Nanobody variants against a MerR family transcriptional regulator: substitutions and predicted interfaces

The target is a bacterial MerR family transcriptional regulator, a member of a family that binds DNA through a winged helix-turn-helix domain. The binder is a nanobody of 119 residues, numbered sequentially along the chain rather than by an antibody scheme. Nothing here has been measured: the structures are modelled, and every verdict on binding rests on a score computed from the predicted interface.

Target sequence: MSKVITAKEIASRFNLSYQVINRYTNAGLLQVVSKKGNIRMYDQLITEKRLKQILELINEGYPFVLIRKKIIGI

Starting design: QVQLVESGGGLVQAGGSLRLSCAASGSTSNILTLGWYRQAPGKQRELVATITAYGRTKYADSVKGRFTISRDNAKNTVYLQMNSLKPEDTAVYYCRHVYVREYSAIDYWGQGTQVTVSS

Folding the sequences together gives this model.
Amino acid sequence: MSKVITAKEIASRFNLSYQVINRYTNAGLLQVVSKKGNIRMYDQLITEKRLKQILELINEGYPFVLIRKKIIGI
Amino acid sequence: QVQLVESGGGLVQAGGSLRLSCAASGSTSNILTLGWYRQAPGKQRELVATITAYGRTKYADSVKGRFTISRDNAKNTVYLQMNSLKPEDTAVYYCRHVYVREYSAIDYWGQGTQVTVSS
Repeated sequence: MSKVITAKEIASRFNLSYQVINRYTNAGLLQVVSKKGNIRMYDQLITEKRLKQILELINEGYPFVLIRKKIIGI
Repeated sequence: QVQLVESGGGLVQAGGSLRLSCAASGSTSNILTLGWYRQAPGKQRELVATITAYGRTKYADSVKGRFTISRDNAKNTVYLQMNSLKPEDTAVYYCRHVYVREYSAIDYWGQGTQVTVSS
């Protein structure tokens, strides 16, 4: 069972800025599951797993086109 | 622009301890990996320890059980606690900060701090 958490909570757990979480969401790499007012909410386990995958590919030097293809298939 | 300032190096007797610190000027967020590397005379620079933003650590086999990497996210600082030091640990120690920039990584290196372990 997974919690629903905010972009700020995810950013804090990964030592990332809120802007990075928003950027990856807008690029389709992370998915919002609901909103509380204007605040985007995420599934914690799914999103943390996905973010770890993204960060590992970045650390390995993959360009964005390949990261996007590996994560979402297009 | 990020600048890294290393401290804590010096001369120590075998069996002793040192604690290295590396503080970054600038942003305290978007850290991907923090780490320590070392280079002994005549050798290639080698990984000593790394820690990711989500807490995963890695150590070189030669330092496991003796060295501990840690970080303080609020201070944008990485530490290396070095215990049970051996003459073989003598090297210049470099810190490395890797940051996420958009969809890629940007890294910064410190100037190095000398660690000398006498027998």

The starting design is modelled against a surface made of target helices and the loops beside them. In CDR1, the side chain of N30 hydrogen-bonds to S17 of the target, to both its side chain and its backbone, while the backbones of N30 and I31 pair with that of target N15. I31 also packs on N15, and L32 rests on target L55 and N59. In CDR2, Y54 lies against target F14 and K52. In CDR3, the backbone of E102 hydrogen-bonds to target Y24, and Y103 packs on target R23, Y24 and F64. This design is the first template; each trial is compared with the template of the moment, which changes only when a variant is predicted to improve on it.

Trial 1 makes the CDR1 substitutions N30→T/L32→I. The variant is predicted to bind far worse, and the template is unchanged. N30 supplied the hydrogen bonds to target S17, and L32 the packing on L55 and N59. The variant's own pose is too uncertain to show what replaces them. Both changes are chemically mild, so the size of the drop is not explained.

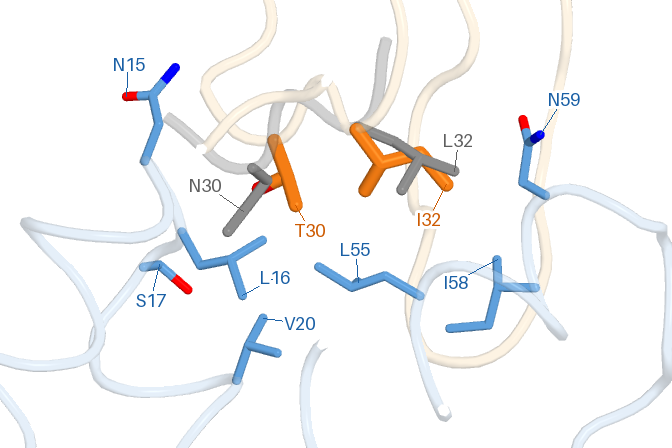
Close-up of N30→T/L32→I, with the old side chains in gray, the new ones in orange and target residues including N15, S17, L55 and N59 in blue. These views use one predicted model apiece and draw its polar contacts as dashes; the text counts only contacts that most of the models share.

Trial 2 turns to CDR3 with V100→I/Y103→F. Computed binding goes up, and both substitutions enter the template. V100 only grazed the target, whereas I100 packs on L16 and L55. F103 keeps the contacts of Y103 with R23, Y24 and F64 and adds A27 and L29. Nearby, L32 gains packing on target I58, and T33 and Y54 gain hydrogen bonds to N59 and E56, while N30 loses its backbone pairing with N15. A likely reason is that larger or less polar side chains suit this largely greasy surface, though the two changes cannot be credited separately.

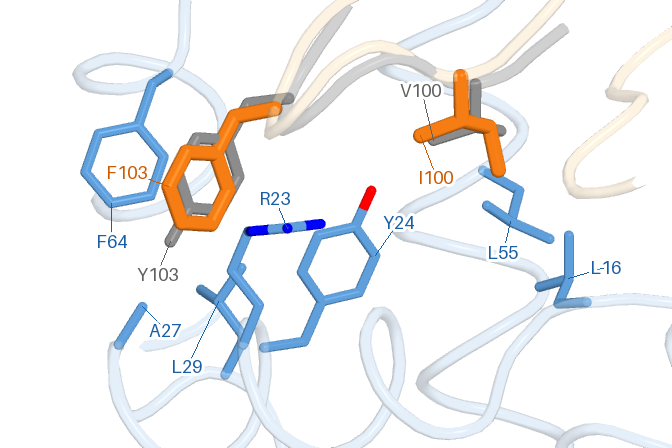
Close-up of V100→I/Y103→F beside target residues including L16, R23, Y24, A27, L29 and F64.

Trial 3 combines N30→M/I31→V in CDR1 with F103→L in CDR3. It comes out far behind in the prediction, and none of the three is kept. In the template, N30 bonds to target S17, I31 lightly touches N15 and L16, and F103 covers five target residues. The model gives no dependable picture of the new contacts. Methionine cannot replace asparagine's side-chain hydrogen bonds, and leucine lacks phenylalanine's aromatic ring; either loss may contribute.

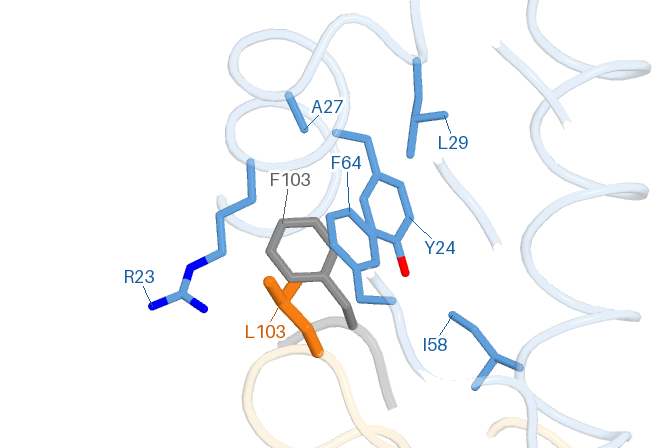
Close-up of F103→L near target R23, Y24, A27, L29, I58 and F64.

Trial 4 joins I31→V in CDR1, A53→S in CDR2 and A105→G in CDR3. The trio is predicted to boost binding and becomes part of the template. A53 made only slight contact with target F14 and N15; the side chain of S53 hydrogen-bonds to the backbone of F14, and its own backbone bonds to N15. V31 and G105 remain light neighbors of L16 and I58, and T33 now packs on N59. The hydroxyl that serine adds is a plausible source of the gain, but the trial does not isolate it.

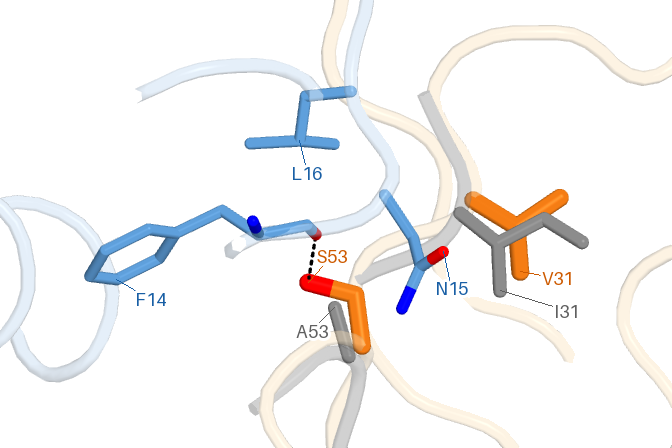
Close-up of I31→V/A53→S with target F14, N15 and L16.

Trial 5 pairs S29→L in CDR1 with I106→V in CDR3. Predicted binding falls sharply, and the template stays as it was. Neither original residue has a steady contact with the target, and the variant's placement is unreliable, so the contacts offer no explanation.

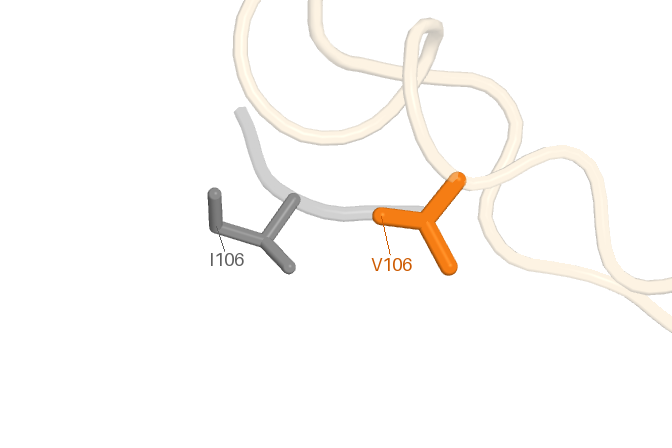
Close-up of I106→V, laid onto the earlier design's pose, with no target residue close enough to be drawn.

Trial 6 tests L34→M in CDR1, R56→S in CDR2 and I106→V again. The combination is predicted to bind better, and all three changes are carried forward. The contacts do not explain why: the binder's R56 gives up a salt bridge with the target's E56, S56 makes no steady contact, and positions 34 and 106 touch nothing before or after. Since I106→V is accepted here, S29→L looks the likelier culprit in trial 5.

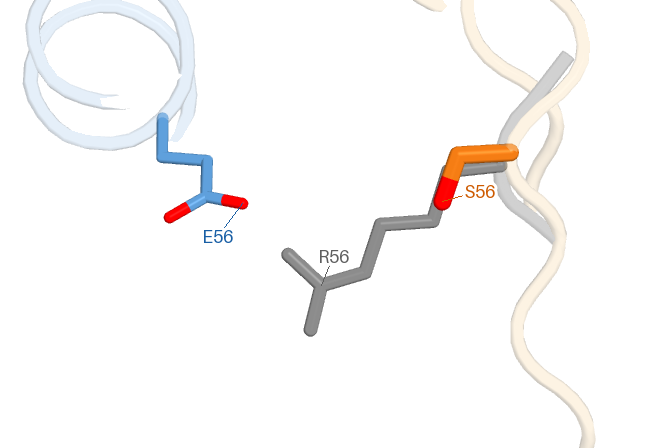
Close-up of R56→S beside target E56.

Trial 7 introduces L32→P in CDR1 with V98→I/F103→M in CDR3. The result is a large predicted loss, and the template is retained. L32 had packed on target L55, I58 and N59, V98 had brushed N59, and F103 had spanned R23, Y24, A27, L29 and F64. What the variant does there cannot be read with confidence. Proline's rigidity in a contacting loop and the loss of the aromatic ring are both possible causes.

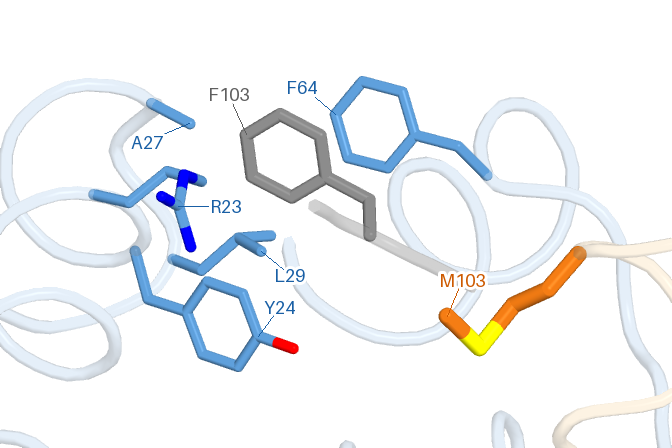
Close-up of F103→M, laid onto the earlier design's pose, with target R23, Y24, A27, L29 and F64.

Trial 8 changes N30→L/S53→P/Y54→M across CDR1 and CDR2. Computed binding goes down steeply, so these substitutions are dropped. The template residues bond to target S17 (N30), bond to F14 and N15 (S53), and pack on F14, K52 and L55 (Y54). No trustworthy new arrangement emerges. The trio removes two hydrogen-bonding side chains and one aromatic ring, which may together be too much to give up.

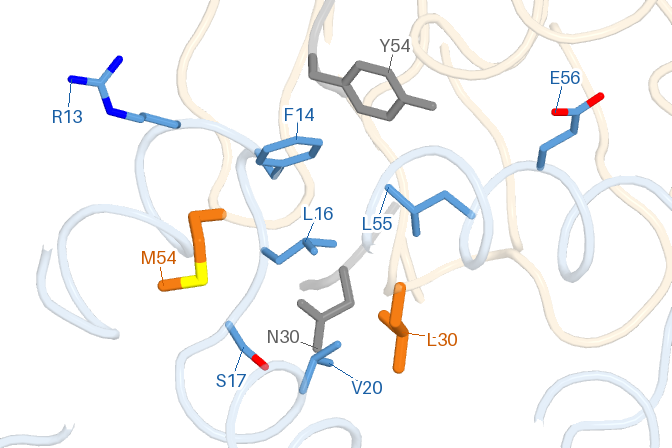
Close-up of N30→L/Y54→M near target residues including F14, S17, L55 and E56.

Trial 9 places N30→Y/L32→D/T33→R side by side in CDR1. This variant is predicted to bind much worse and is not adopted. It replaces the residue bonded to S17, the leucine on L55, I58 and N59, and the threonine that both bonds to and packs on N59. The new pose is too doubtful to interpret. A charged aspartate in place of a greasy leucine is one probable cost.

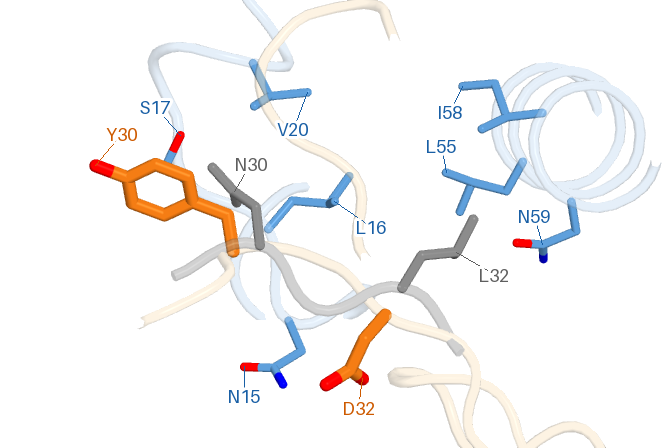
Close-up of N30→Y/L32→D with target residues including L16, S17, L55, I58 and N59.

Trial 10 puts N30→S in CDR1 together with E102→M in CDR3. It comes out behind in the prediction, and the template holds. S30 packs on target L16 but loses both hydrogen bonds to S17. M102 packs on R23, and its backbone bonds to R23 instead of Y24. Framework residue N73 also loses N15, and F103 loses L29. Serine's shorter side chain may be unable to replace asparagine's bonds, though the change at 102 clouds the comparison.

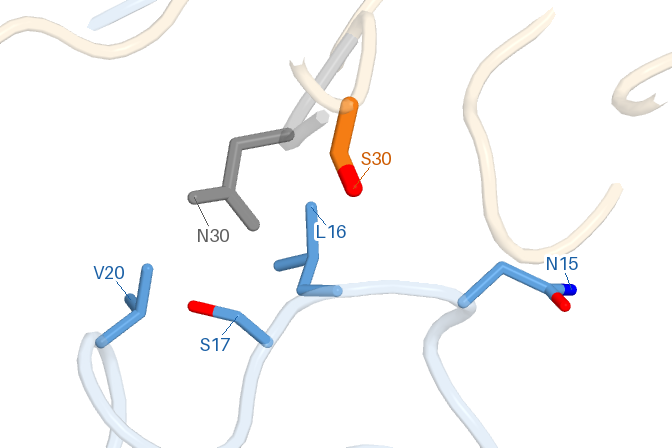
Close-up of N30→S with target N15, L16, S17 and V20.

Trial 11 brings in T33→Y in CDR1 and F103→N in CDR3. The pair is predicted to diminish binding, and neither change is kept. Y33 is busy: it packs on target L55 and N59 and hydrogen-bonds to E56 and to the backbones of L55 and E56. N103 keeps Y24 and F64, with a backbone bond to Y24, but drops R23, A27 and L29. I100 gains V20 and I58, yet E102 loses its bond to Y24. A small polar asparagine is probably a poor stand-in for phenylalanine here, and the added hydrogen bonds do not make up the difference.

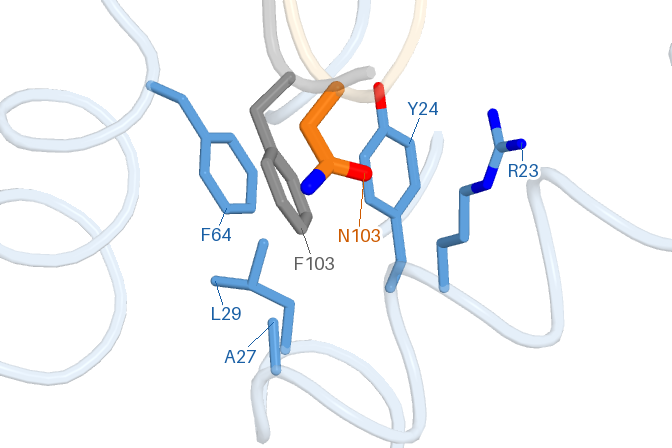
Close-up of F103→N with target R23, Y24, A27, L29 and F64.

Trial 12 applies L32→D in CDR1 and R96→L/I100→L in CDR3. Predicted binding drops by a wide margin, leaving the template in place. L32 had its three packing partners, R96 a faint touch on target N59, and I100 its packing on L16. The replacement contacts remain unresolved. As in trial 9, a charge at position 32 is a reasonable suspect.

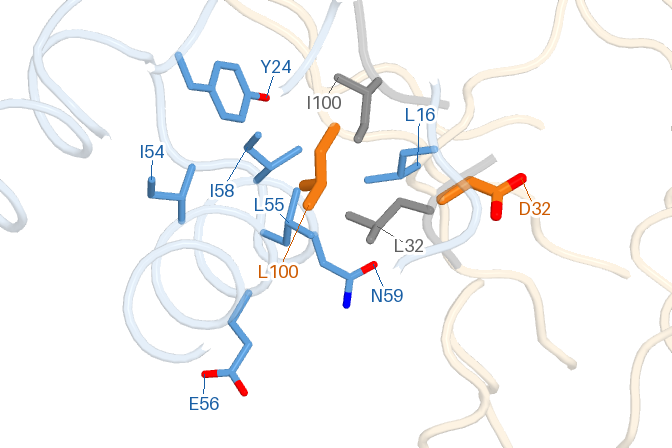
Close-up of L32→D/I100→L, laid onto the earlier design's pose, near target residues including L16, L55, I58 and N59.

Trial 13 swaps greasy residues with L32→F/I100→Y/F103→L. The prediction puts it far behind, and the template does not change. The original side chains cover target L55, I58 and N59 (L32), L16 (I100), and the surface from R23 to F64 (F103). No firm contacts can be assigned to the variant. Three changes of size and shape at once may disturb the packing, but which matters most is unknown.

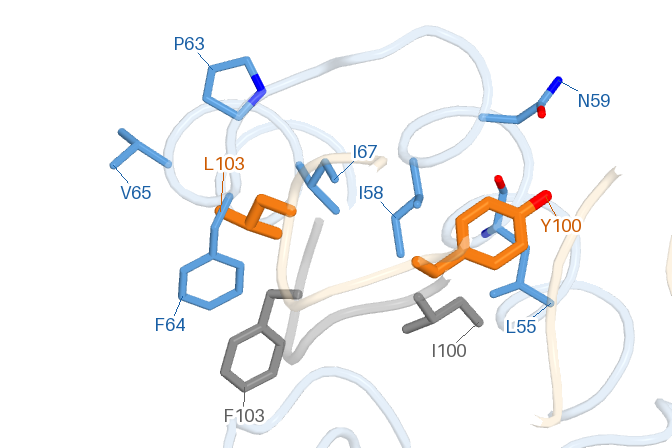
Close-up of I100→Y/F103→L, laid onto the earlier design's pose, with target residues including L55, I58, F64 and I67.

Trial 14 sets S53→T/Y54→H in CDR2 beside E102→K in CDR3. It is predicted to bind far worse, and the template survives. T53 keeps its side-chain bond to the F14 backbone and packs on F14, but the backbone bond to N15 disappears. H54 retains F14 and K52 and loses L55; K102 keeps its backbone bond to Y24. These losses look too modest to account for so large a fall.

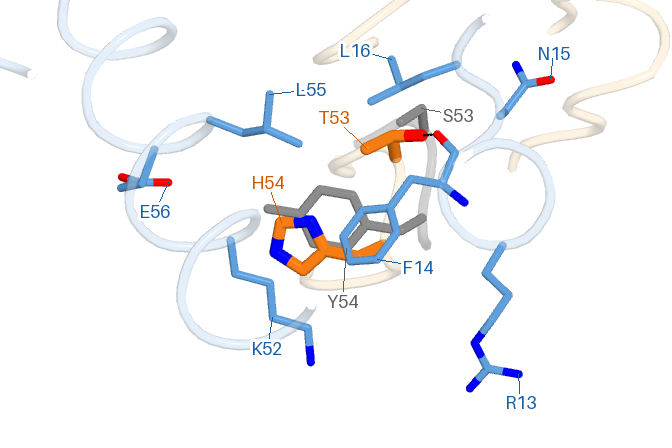
Close-up of S53→T/Y54→H with target residues including F14, N15, K52 and L55.

Trial 15 has N30→G in CDR1 and V98→L/S104→K in CDR3. Computed binding slips below that of the template, which is kept. G30 merely grazes target L16, and the bonds to S17 are gone. L98 gains packing on N59, while K104, like S104, only skims I58. Glycine has no side chain with which to bond S17, a plausible reason for the decline.

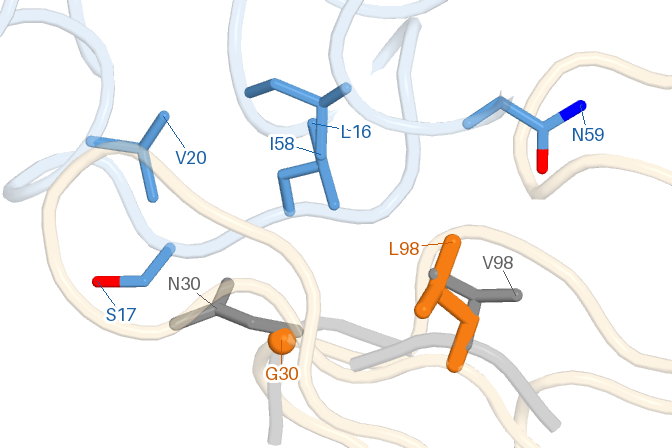
Close-up of N30→G/V98→L with target L16, S17, V20, I58 and N59.

Trial 16 tries T33→R in CDR1, Y54→D in CDR2 and S104→N in CDR3. The variant is predicted to bind far worse and is set aside. R33 reproduces T33's listed contacts with target N59, and N104 stays marginal. D54 forms a salt bridge with K52 but abandons F14 and L55, and F103 loses L29. The new charge pair apparently does not repay the lost aromatic packing.

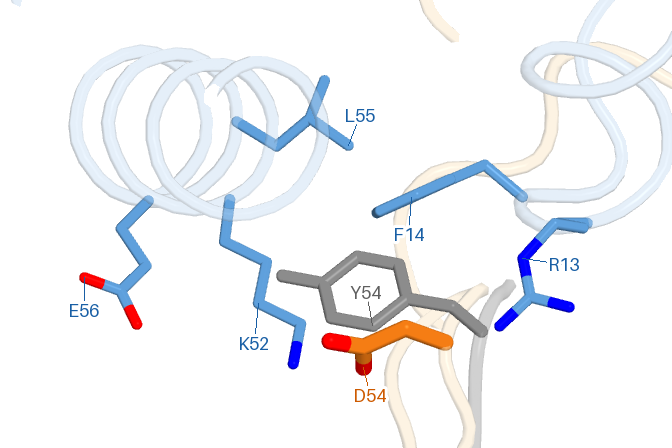
Close-up of Y54→D with target R13, F14, K52, L55 and E56.

Trial 17 joins L32→I in CDR1 to V98→L/G105→Y in CDR3. Predicted binding is much weaker, and the template carries on. I32 keeps target L55 and I58 but loses N59, and L98 makes only light contact. Y105 packs on I58 and G61 and bonds to the G61 backbone. Meanwhile I100 loses L16, E102 loses Y24 and F103 loses L29. The bulky tyrosine may gain its contacts at the expense of its CDR3 neighbors.

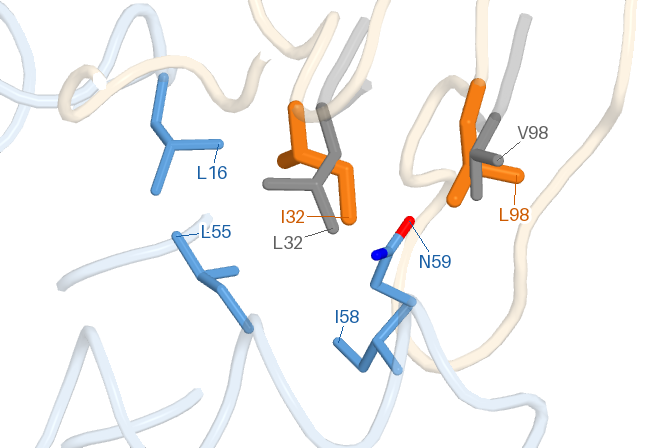
Close-up of L32→I/V98→L with target L16, L55, I58 and N59.

Trial 18 assembles T33→Q in CDR1 and F103→L/G105→Y in CDR3. It falls far behind the template in the prediction and is rejected. Q33 matches T33's contacts with target N59. L103 holds R23 and F64 but gives up Y24, A27 and L29. Y105 packs on I58 and bonds to the Y62 backbone, while E102 again loses Y24. Leucine's smaller, non-aromatic side chain probably covers too little of this surface.

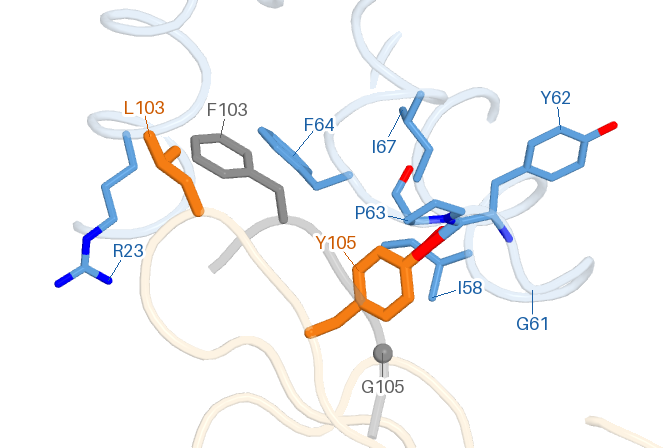
Close-up of F103→L/G105→Y with target residues including R23, I58, Y62 and F64.

The overall best is the template set in trial 6, which differs from the starting design by I31→V, L34→M, A53→S, R56→S, V100→I, Y103→F, A105→G and I106→V. It is predicted to bind far better than the start, through a confidently modelled interface.

Final design: QVQLVESGGGLVQAGGSLRLSCAASGSTSNVLTMGWYRQAPGKQRELVATITSYGSTKYADSVKGRFTISRDNAKNTVYLQMNSLKPEDTAVYYCRHVYIREFSGVDYWGQGTQVTVSS

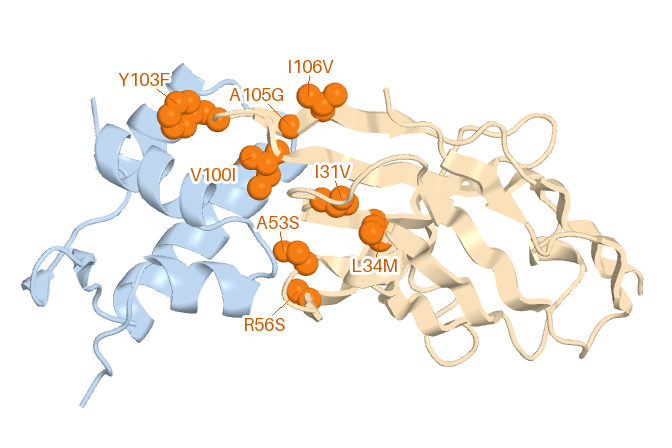
The whole final complex, with the target in pale blue, the binder in pale orange and the side chains that differ from the start as orange spheres.

For this target, the predictions favor a greasy center framed by a few well-placed polar contacts. Every trial changed at least two residues, so these lessons are tendencies, not isolated effects. Position 103 favors phenylalanine, which spans R23, Y24, A27, L29 and F64; leucine, methionine and asparagine appear only in variants that fall behind. Position 32 favors leucine against L55, I58 and N59, with no support for isoleucine, phenylalanine, proline or aspartate. Position 100 favors isoleucine on L16 over leucine or tyrosine.

Among the polar positions, N30 is best left alone for its bonds to S17: none of its six replacements appears in an improved variant. S53 is favored for its bonds to F14 and N15, and T33 for its contacts with N59, although arginine and glutamine kept those contacts in losing variants. Y54 offers an aromatic face to F14, K52 and L55 that a salt bridge to K52 did not replace. E102 contributes through its backbone, and both of its replacements came in weaker variants. The predictions advise against charge at position 32, bulk at position 105 and, more tentatively, leucine at position 29. They also caution against counting contacts alone: the design improved while losing a salt bridge to E56, and several variants gained hydrogen bonds yet fell behind.